Side-chain changes in a minibinder for an archaeal HTH OST-type protein

The target was an HTH OST-type domain-containing protein from a Candidatus Bathyarchaeota archaeon, possibly just one domain of it.

Target sequence: MIGAYAIQAALADGATSTFLSYQRAVQPALPSAPSFEELQRATFRDMVKEAYKALKAEGVKDRQMCDGQIFMWLHDAYGFKASRADFKRMLIRAAEEDPEIQVSRDRSGILYVKVRSR

Starting binder sequence: SRRRRRRRRYRRLVAFLKRKLKKYSREELERLARDVAYYFGLSEEFIEKFSDNPEDLIELISELLAAVFMSGLLSQ

Backbone model:
């Protein structure tokens, strides 16, 4: 089992969230496995779907299913961290990537999320 | 406490990520681990410790991805 020391060692070993992964995109054998960035985006989409389903099961209505509700659920469940602006961008991107995820914006700029199973 | 709650959230997130990674073959996990190594600047020697066991690869990738989500490194 890899513990916290392995994570700290990886981070101390100079790991950064910089642009290193874009150089990998030139490799021709990409179709069989995702890049780490693709995995991050796919995982976020799955996290949004899980949060939506859990909130619906808790009785949260569509008019309450805003970006703040989704974020708070992910933070409470998983310790998820992001600025509000980054989280909104991630939601918009998730909706562009996955037809099951629908995002709309109200006049105030609040995003609302609906997940359709199909 | 906050530390205990953070550890619970971490373990829960790692478990979630491990479930998602189980669909990949050993070869796919090895390629992903090398991409993760490149992303984090980890040596190939570090990754080779896990290369023959898909469960070890899943654990490594899950823990690194969990750290990314909990740290806010996905900004942008």

Every structure and binding outcome here came from prediction, and none was measured.

Candidate 1. The swap E63D, in the binder's fourth helix, left predicted binding about the same. The glutamate had only grazed target I2 and G3, while the shorter aspartate rested against target A4. Binder L65 and V68 lost contact with target T43 and F36, respectively. The length of this acidic side chain seemed to matter little, and the starting design remained the parent, the best design so far.

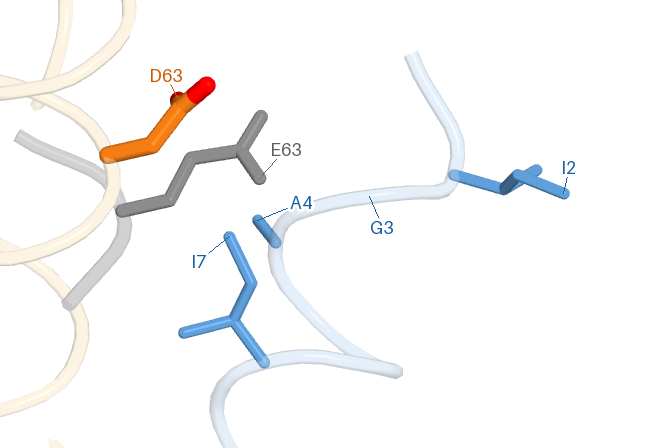
E63D near target I2, G3, A4 and I7, with the old side chain in gray, the new one in orange and target residues in blue. Throughout, dashed lines are the polar contacts of just the one model drawn; the description keeps to bonds found in a majority of the models.

Candidate 2. G72Y, in the binder's C-terminal loop, brought a large predicted loss. The glycine had lightly touched target K81. The tyrosine found no steady partner, and the binder shifted on the target. Glycine takes little room and allows backbone angles that other residues resist, so either property may have been needed here. The swap was dropped.

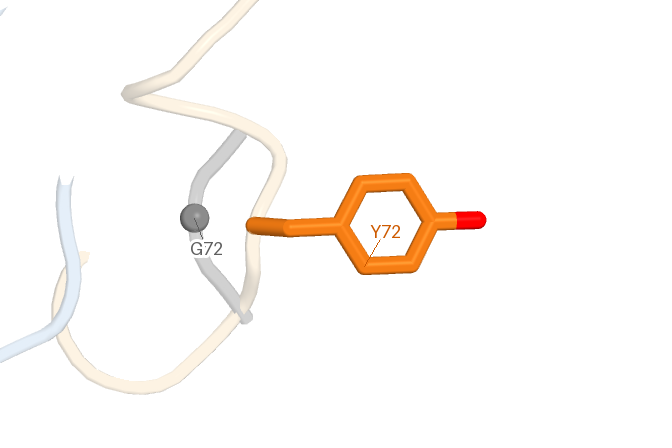
G72Y, with the old binder laid onto the new pose and no target residue close enough to be drawn.

Candidate 3. R9K, in the first helix, was neither favored nor disfavored by the calculation. The arginine had hydrogen-bonded to the backbone of target H75 and D76, formed a salt bridge with D76, and lain against D76, Y78 and G79. Lysine kept that packing and the bond to H75 but gave up the salt bridge and the other backbone bond. Far along the chain, binder S75 gained a hydrogen bond to target D86. The salt bridge appeared dispensable, though the new bond may have offset its loss. The parent stayed.

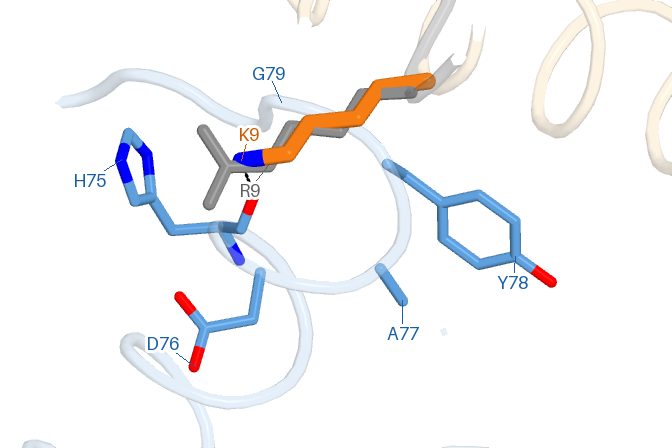
R9K beside target H75, D76, A77, Y78 and G79.

Candidate 4. S75L, near the binder's C-terminus, gave a predicted gain. The serine had no steady contact with the target. Leucine settled against target E37 and Q40 and made a backbone hydrogen bond with Q40. Although both target residues are polar, their methylene groups offer a surface for a nonpolar side chain, which may have helped anchor the tail. This candidate became the parent.

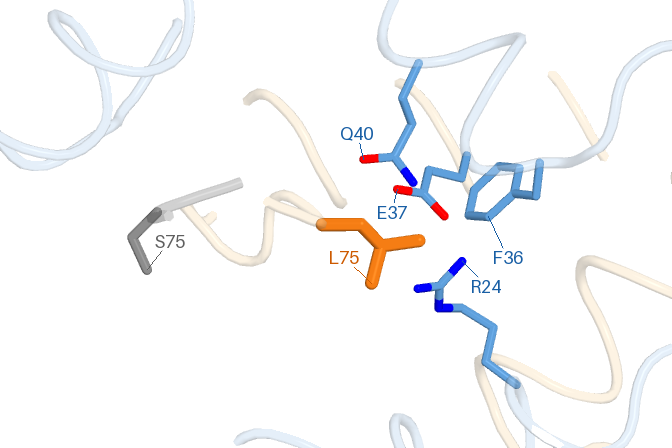
S75L near target R24, F36, E37 and Q40, with the old binder laid onto the new pose.

Candidate 5. With Y39I, in the second helix, the prediction hardly moved. Tyrosine and isoleucine both leaned on target F36, although binder L75 lost its contact with target E37. A branched aliphatic side chain could apparently cover this phenylalanine about as well as an aromatic one. The swap was not kept.

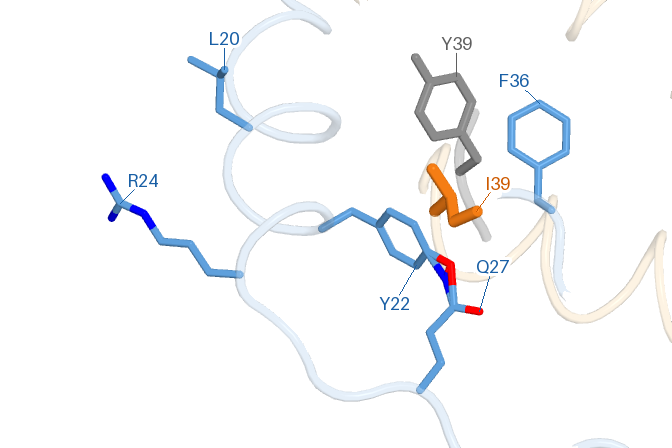
Y39I among target L20, Y22, R24, Q27 and F36.

Candidate 6. The calculation strongly disfavored R12F, in the first helix. The arginine had lain along target Y78 and hydrogen-bonded to the backbone of target A77. Phenylalanine still met Y78 but had no side-chain donor for that bond. The binder shifted, its R9 lost the salt bridge with target D76, and its L32 picked up target S35. Carbonyls near the end of a target helix often need a donor, so the arginine may have helped fix the binder's position. The parent was retained.

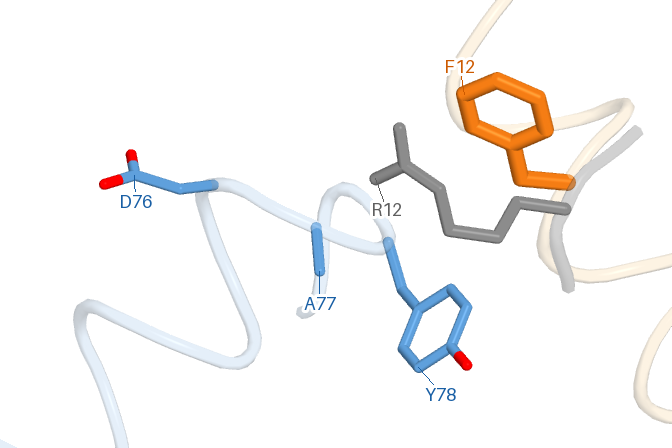
R12F beside target D76, A77 and Y78.

Candidate 7. Together, L17K in the first helix and L65V and M70E in the fourth produced a large predicted loss. In the parent, binder L17 had touched target T43, binder L65 had nestled among target F36, L39 and Q40, and binder M70 had covered target G79. The new complex could not be modelled reliably, so its contacts were unknown. Adding charges at nonpolar contact sites and shortening a central leucine could each have been costly, but no single swap could be blamed. All were discarded.

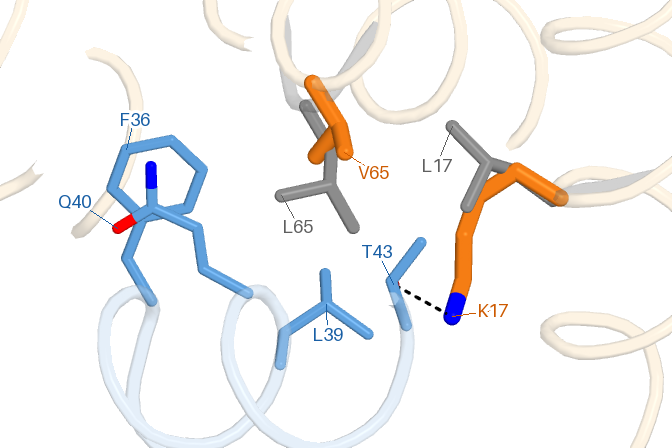
L65V and L17K with target F36, L39, Q40 and T43.

Candidate 8. V36A, in the binder's second helix, was favored by the calculation. Valine and alanine both contacted the target's F36, so the contacts did not explain the gain. Alanine suits a helix better than β-branched valine does, and its smaller size may have eased the fit around the ring. The swap was carried forward in a new parent.

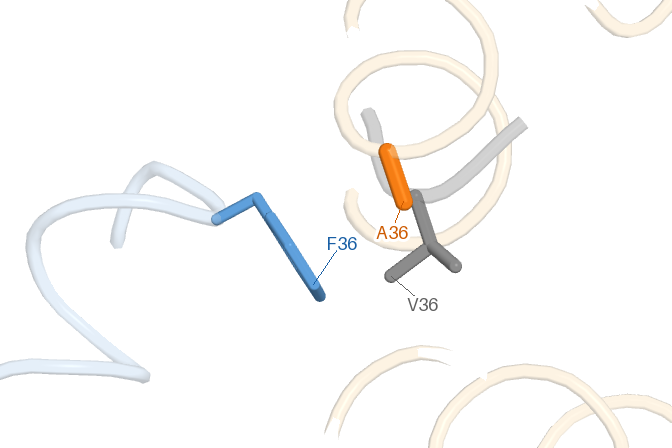
Binder swap V36A beside target F36.

Candidate 9. A predicted loss followed the combination of R12L, Y39S and the loop swap L73M. At binder position 12, leucine kept the contact with target Y78 but not with A77. Binder Y39 had reached target F19, Y22 and F36, whereas serine merely brushed F36. Binder L73 had skimmed target T16 and F19, and methionine made no lasting contact. Binder R9 also lost its bond to the backbone of target H75, and binder L65 left target T43. Reduced packing was a plausible cause and the result agreed with candidate 6, but the swaps' effects could not be separated. None was kept.

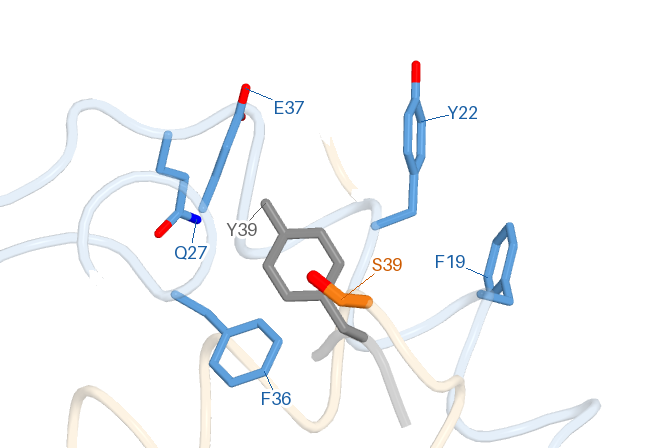
Y39S among target F19, Y22, Q27, F36 and E37.

Candidate 10. E63N made no appreciable predicted difference. In this parent the glutamate lay against target G3 and I7, while asparagine only just reached target A4 and Q8. Binder L64 gained target F36, and binder L65 lost target T43. Taken with candidate 1, this suggested that neither length nor charge was important at position 63. The parent stood.

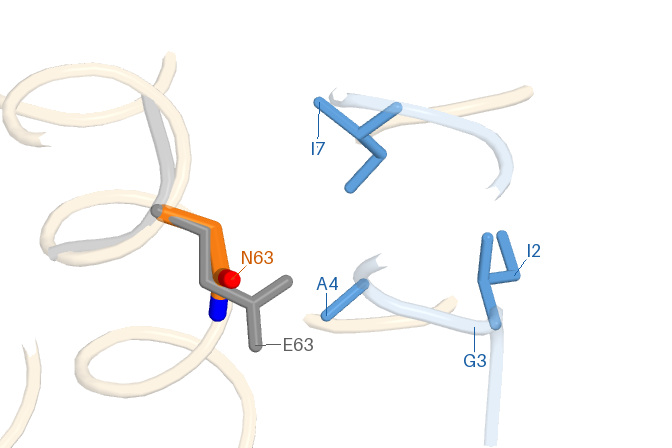
E63N near target I2, G3, A4 and I7.

Candidate 11. Q76Y, at the binder's last residue, came out level with the parent in the calculation. Glutamine had made glancing contacts with target Q23, E37, Q40, M90 and R93. Tyrosine sat more firmly against target R41, M90 and R93, as an aromatic ring can with arginine and methionine. The added contact brought no evident benefit, perhaps because holding a mobile chain end in place has a cost. The swap was set aside.

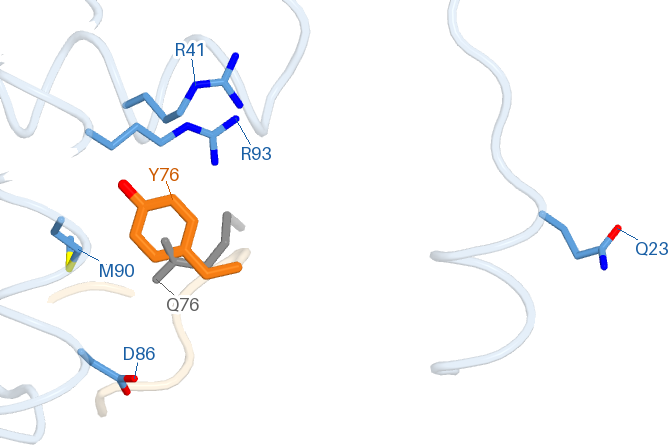
Q76Y among target Q23, R41, D86, M90 and R93.

Candidate 12. R9Q yielded a predicted gain. Glutamine preserved the arginine's hydrogen bonds to the backbone of target H75 and D76 and its contacts with target Y78 and G79, but lost the salt bridge and packing with D76. Binder F16 gained target D46 and E50, and binder Y24 gained target L39. Meanwhile binder K20 lost its salt bridge with target D46, and binder L65 lost target T43. Since lysine had kept less of the backbone bonding and brought no gain, the site seemed to value those bonds over positive charge. The shorter amide may also have let the helix seat better. This candidate became the parent.

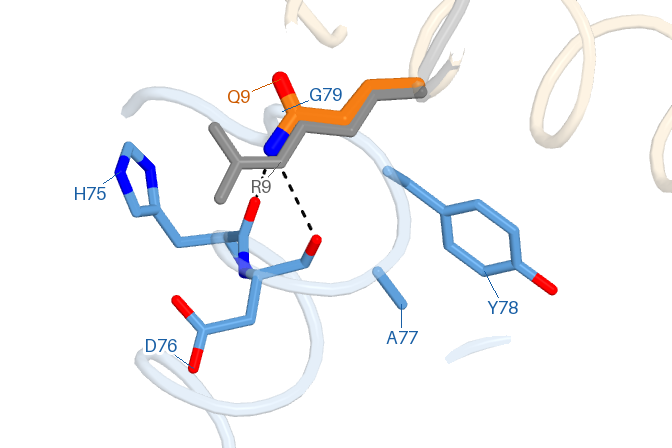
R9Q beside target H75, D76, A77, Y78 and G79.

Candidate 13. The prediction was essentially unchanged by E28T, in the second helix. Glutamate had touched target A33, and threonine touched the neighboring P34 instead, while binder R31 lost target L30. This target loop appeared to accept either light contact, with no need for an acid. The swap went no further.

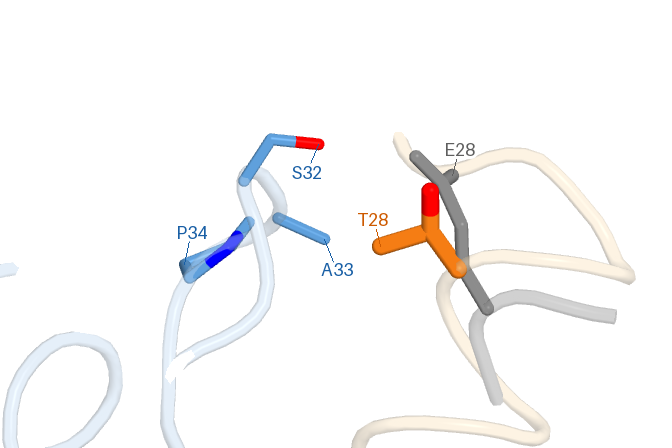
E28T near target S32, A33 and P34.

Candidate 14. The calculation favored Y10F, R31S and Q76L as a set. Binder position 10, in the first helix, had no steady target contact with either ring. In the second helix, binder R31 had rested on target L30 and A33, which serine scarcely reached. At the terminus, leucine replaced glutamine's faint contacts with packing against target D86 and M90 and a backbone hydrogen bond with target R93. Binder L65 and V68 also regained target T43 and F36, respectively. Better anchoring of the tail was one possible reason, but tyrosine had added contacts there without benefit, and no swap was tested alone. All three entered the new parent.

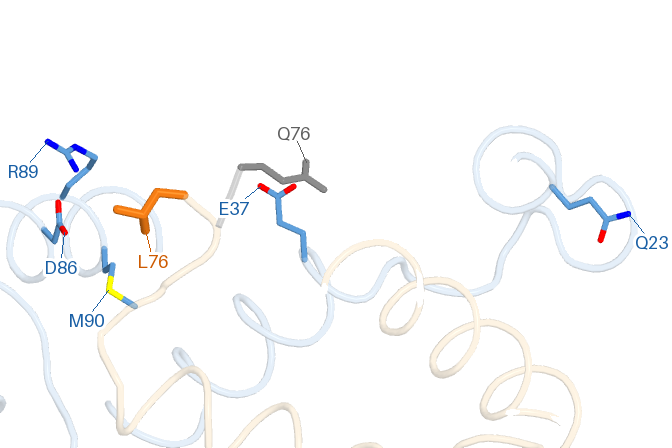
Q76L among target Q23, E37, D86, R89 and M90.

Candidate 15. E27Y, in the second helix, registered as neither a predicted gain nor a loss. The tyrosine covered target L30, which glutamate had only grazed, but binder L76 lost its backbone bond with target R93. The changes may have cancelled, or this peripheral contact may have been worth little. The parent was kept.

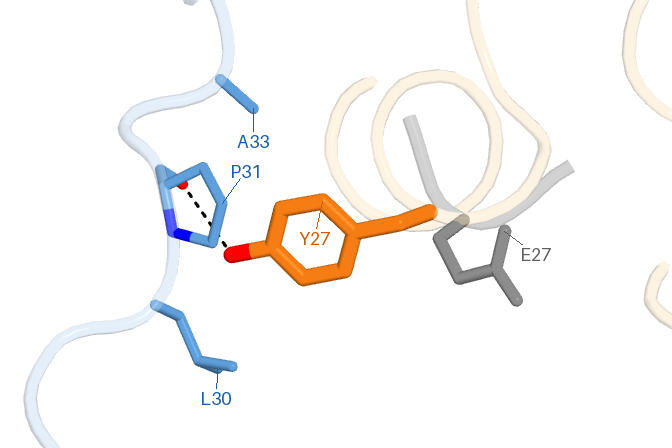
E27Y near target L30, P31 and A33.

Candidate 16. D35N, also in the second helix, left the calculated outcome much as it was. Asparagine kept the aspartate's hydrogen bond to the backbone of target F36 but lost its packing with target S35 and F36. Binder L64 gained target F36, while binder L65 lost target T43 and binder L76 lost its bond with target R93. Both side chains can accept a hydrogen bond from a backbone NH, so the charge seemed optional. The swap was not adopted.

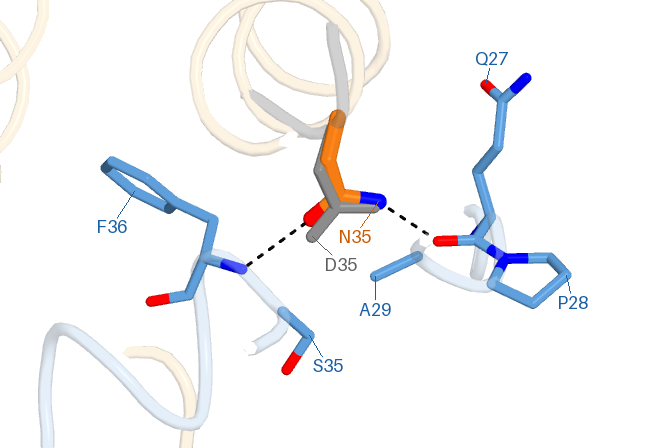
D35N near target Q27, P28, A29, S35 and F36, with the old binder laid onto the new pose.

The best design was candidate 14, which carried R9Q, Y10F, R31S, V36A, S75L and Q76L. It showed a large predicted gain over the start, with a confidently modelled interface.

Final binder sequence: SRRRRRRRQFRRLVAFLKRKLKKYSREELESLARDAAYYFGLSEEFIEKFSDNPEDLIELISELLAAVFMSGLLLL

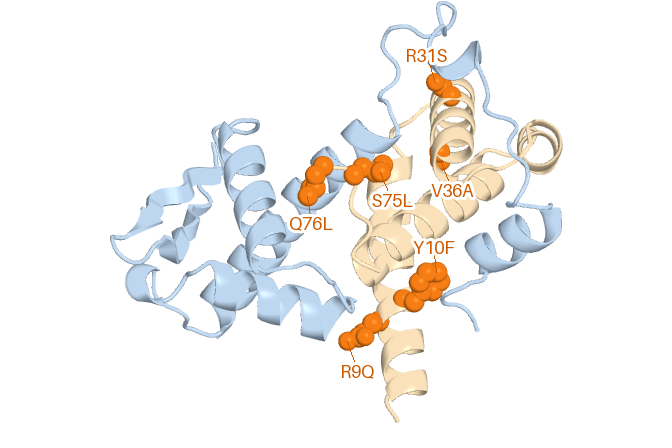
The final complex, with the target in pale blue, the binder in pale orange and side chains that differ from the start as orange spheres.

For this target, the predictions favor nonpolar cover for the helix bearing F36, L39, Q40, T43 and M47. Binder L13, F16, L17, L21, L32, F40, L65, V68 and F69 supplied much of it, although none was varied alone. Facing target F36, they favor a small alanine at binder position 36 and accept tyrosine or isoleucine at position 39.

Along the backbone of target H75 to A77, they favor hydrogen-bond donors, with glutamine at binder position 9 and arginine at 12. Aspartate or asparagine at binder position 35 can bond to the backbone of target F36. In the binder's tail, the predictions favor leucine at 75 against target E37 and Q40 and, less certainly, leucine at 76 against target M90. Binder positions 27, 28 and 63 tolerated the swaps tried.

The calculations argue against a bulky residue in place of binder G72 and a nonpolar one in place of binder R12. They also disfavor adding charges at binder positions 17 and 70 while shortening L65, though those swaps were tested only together.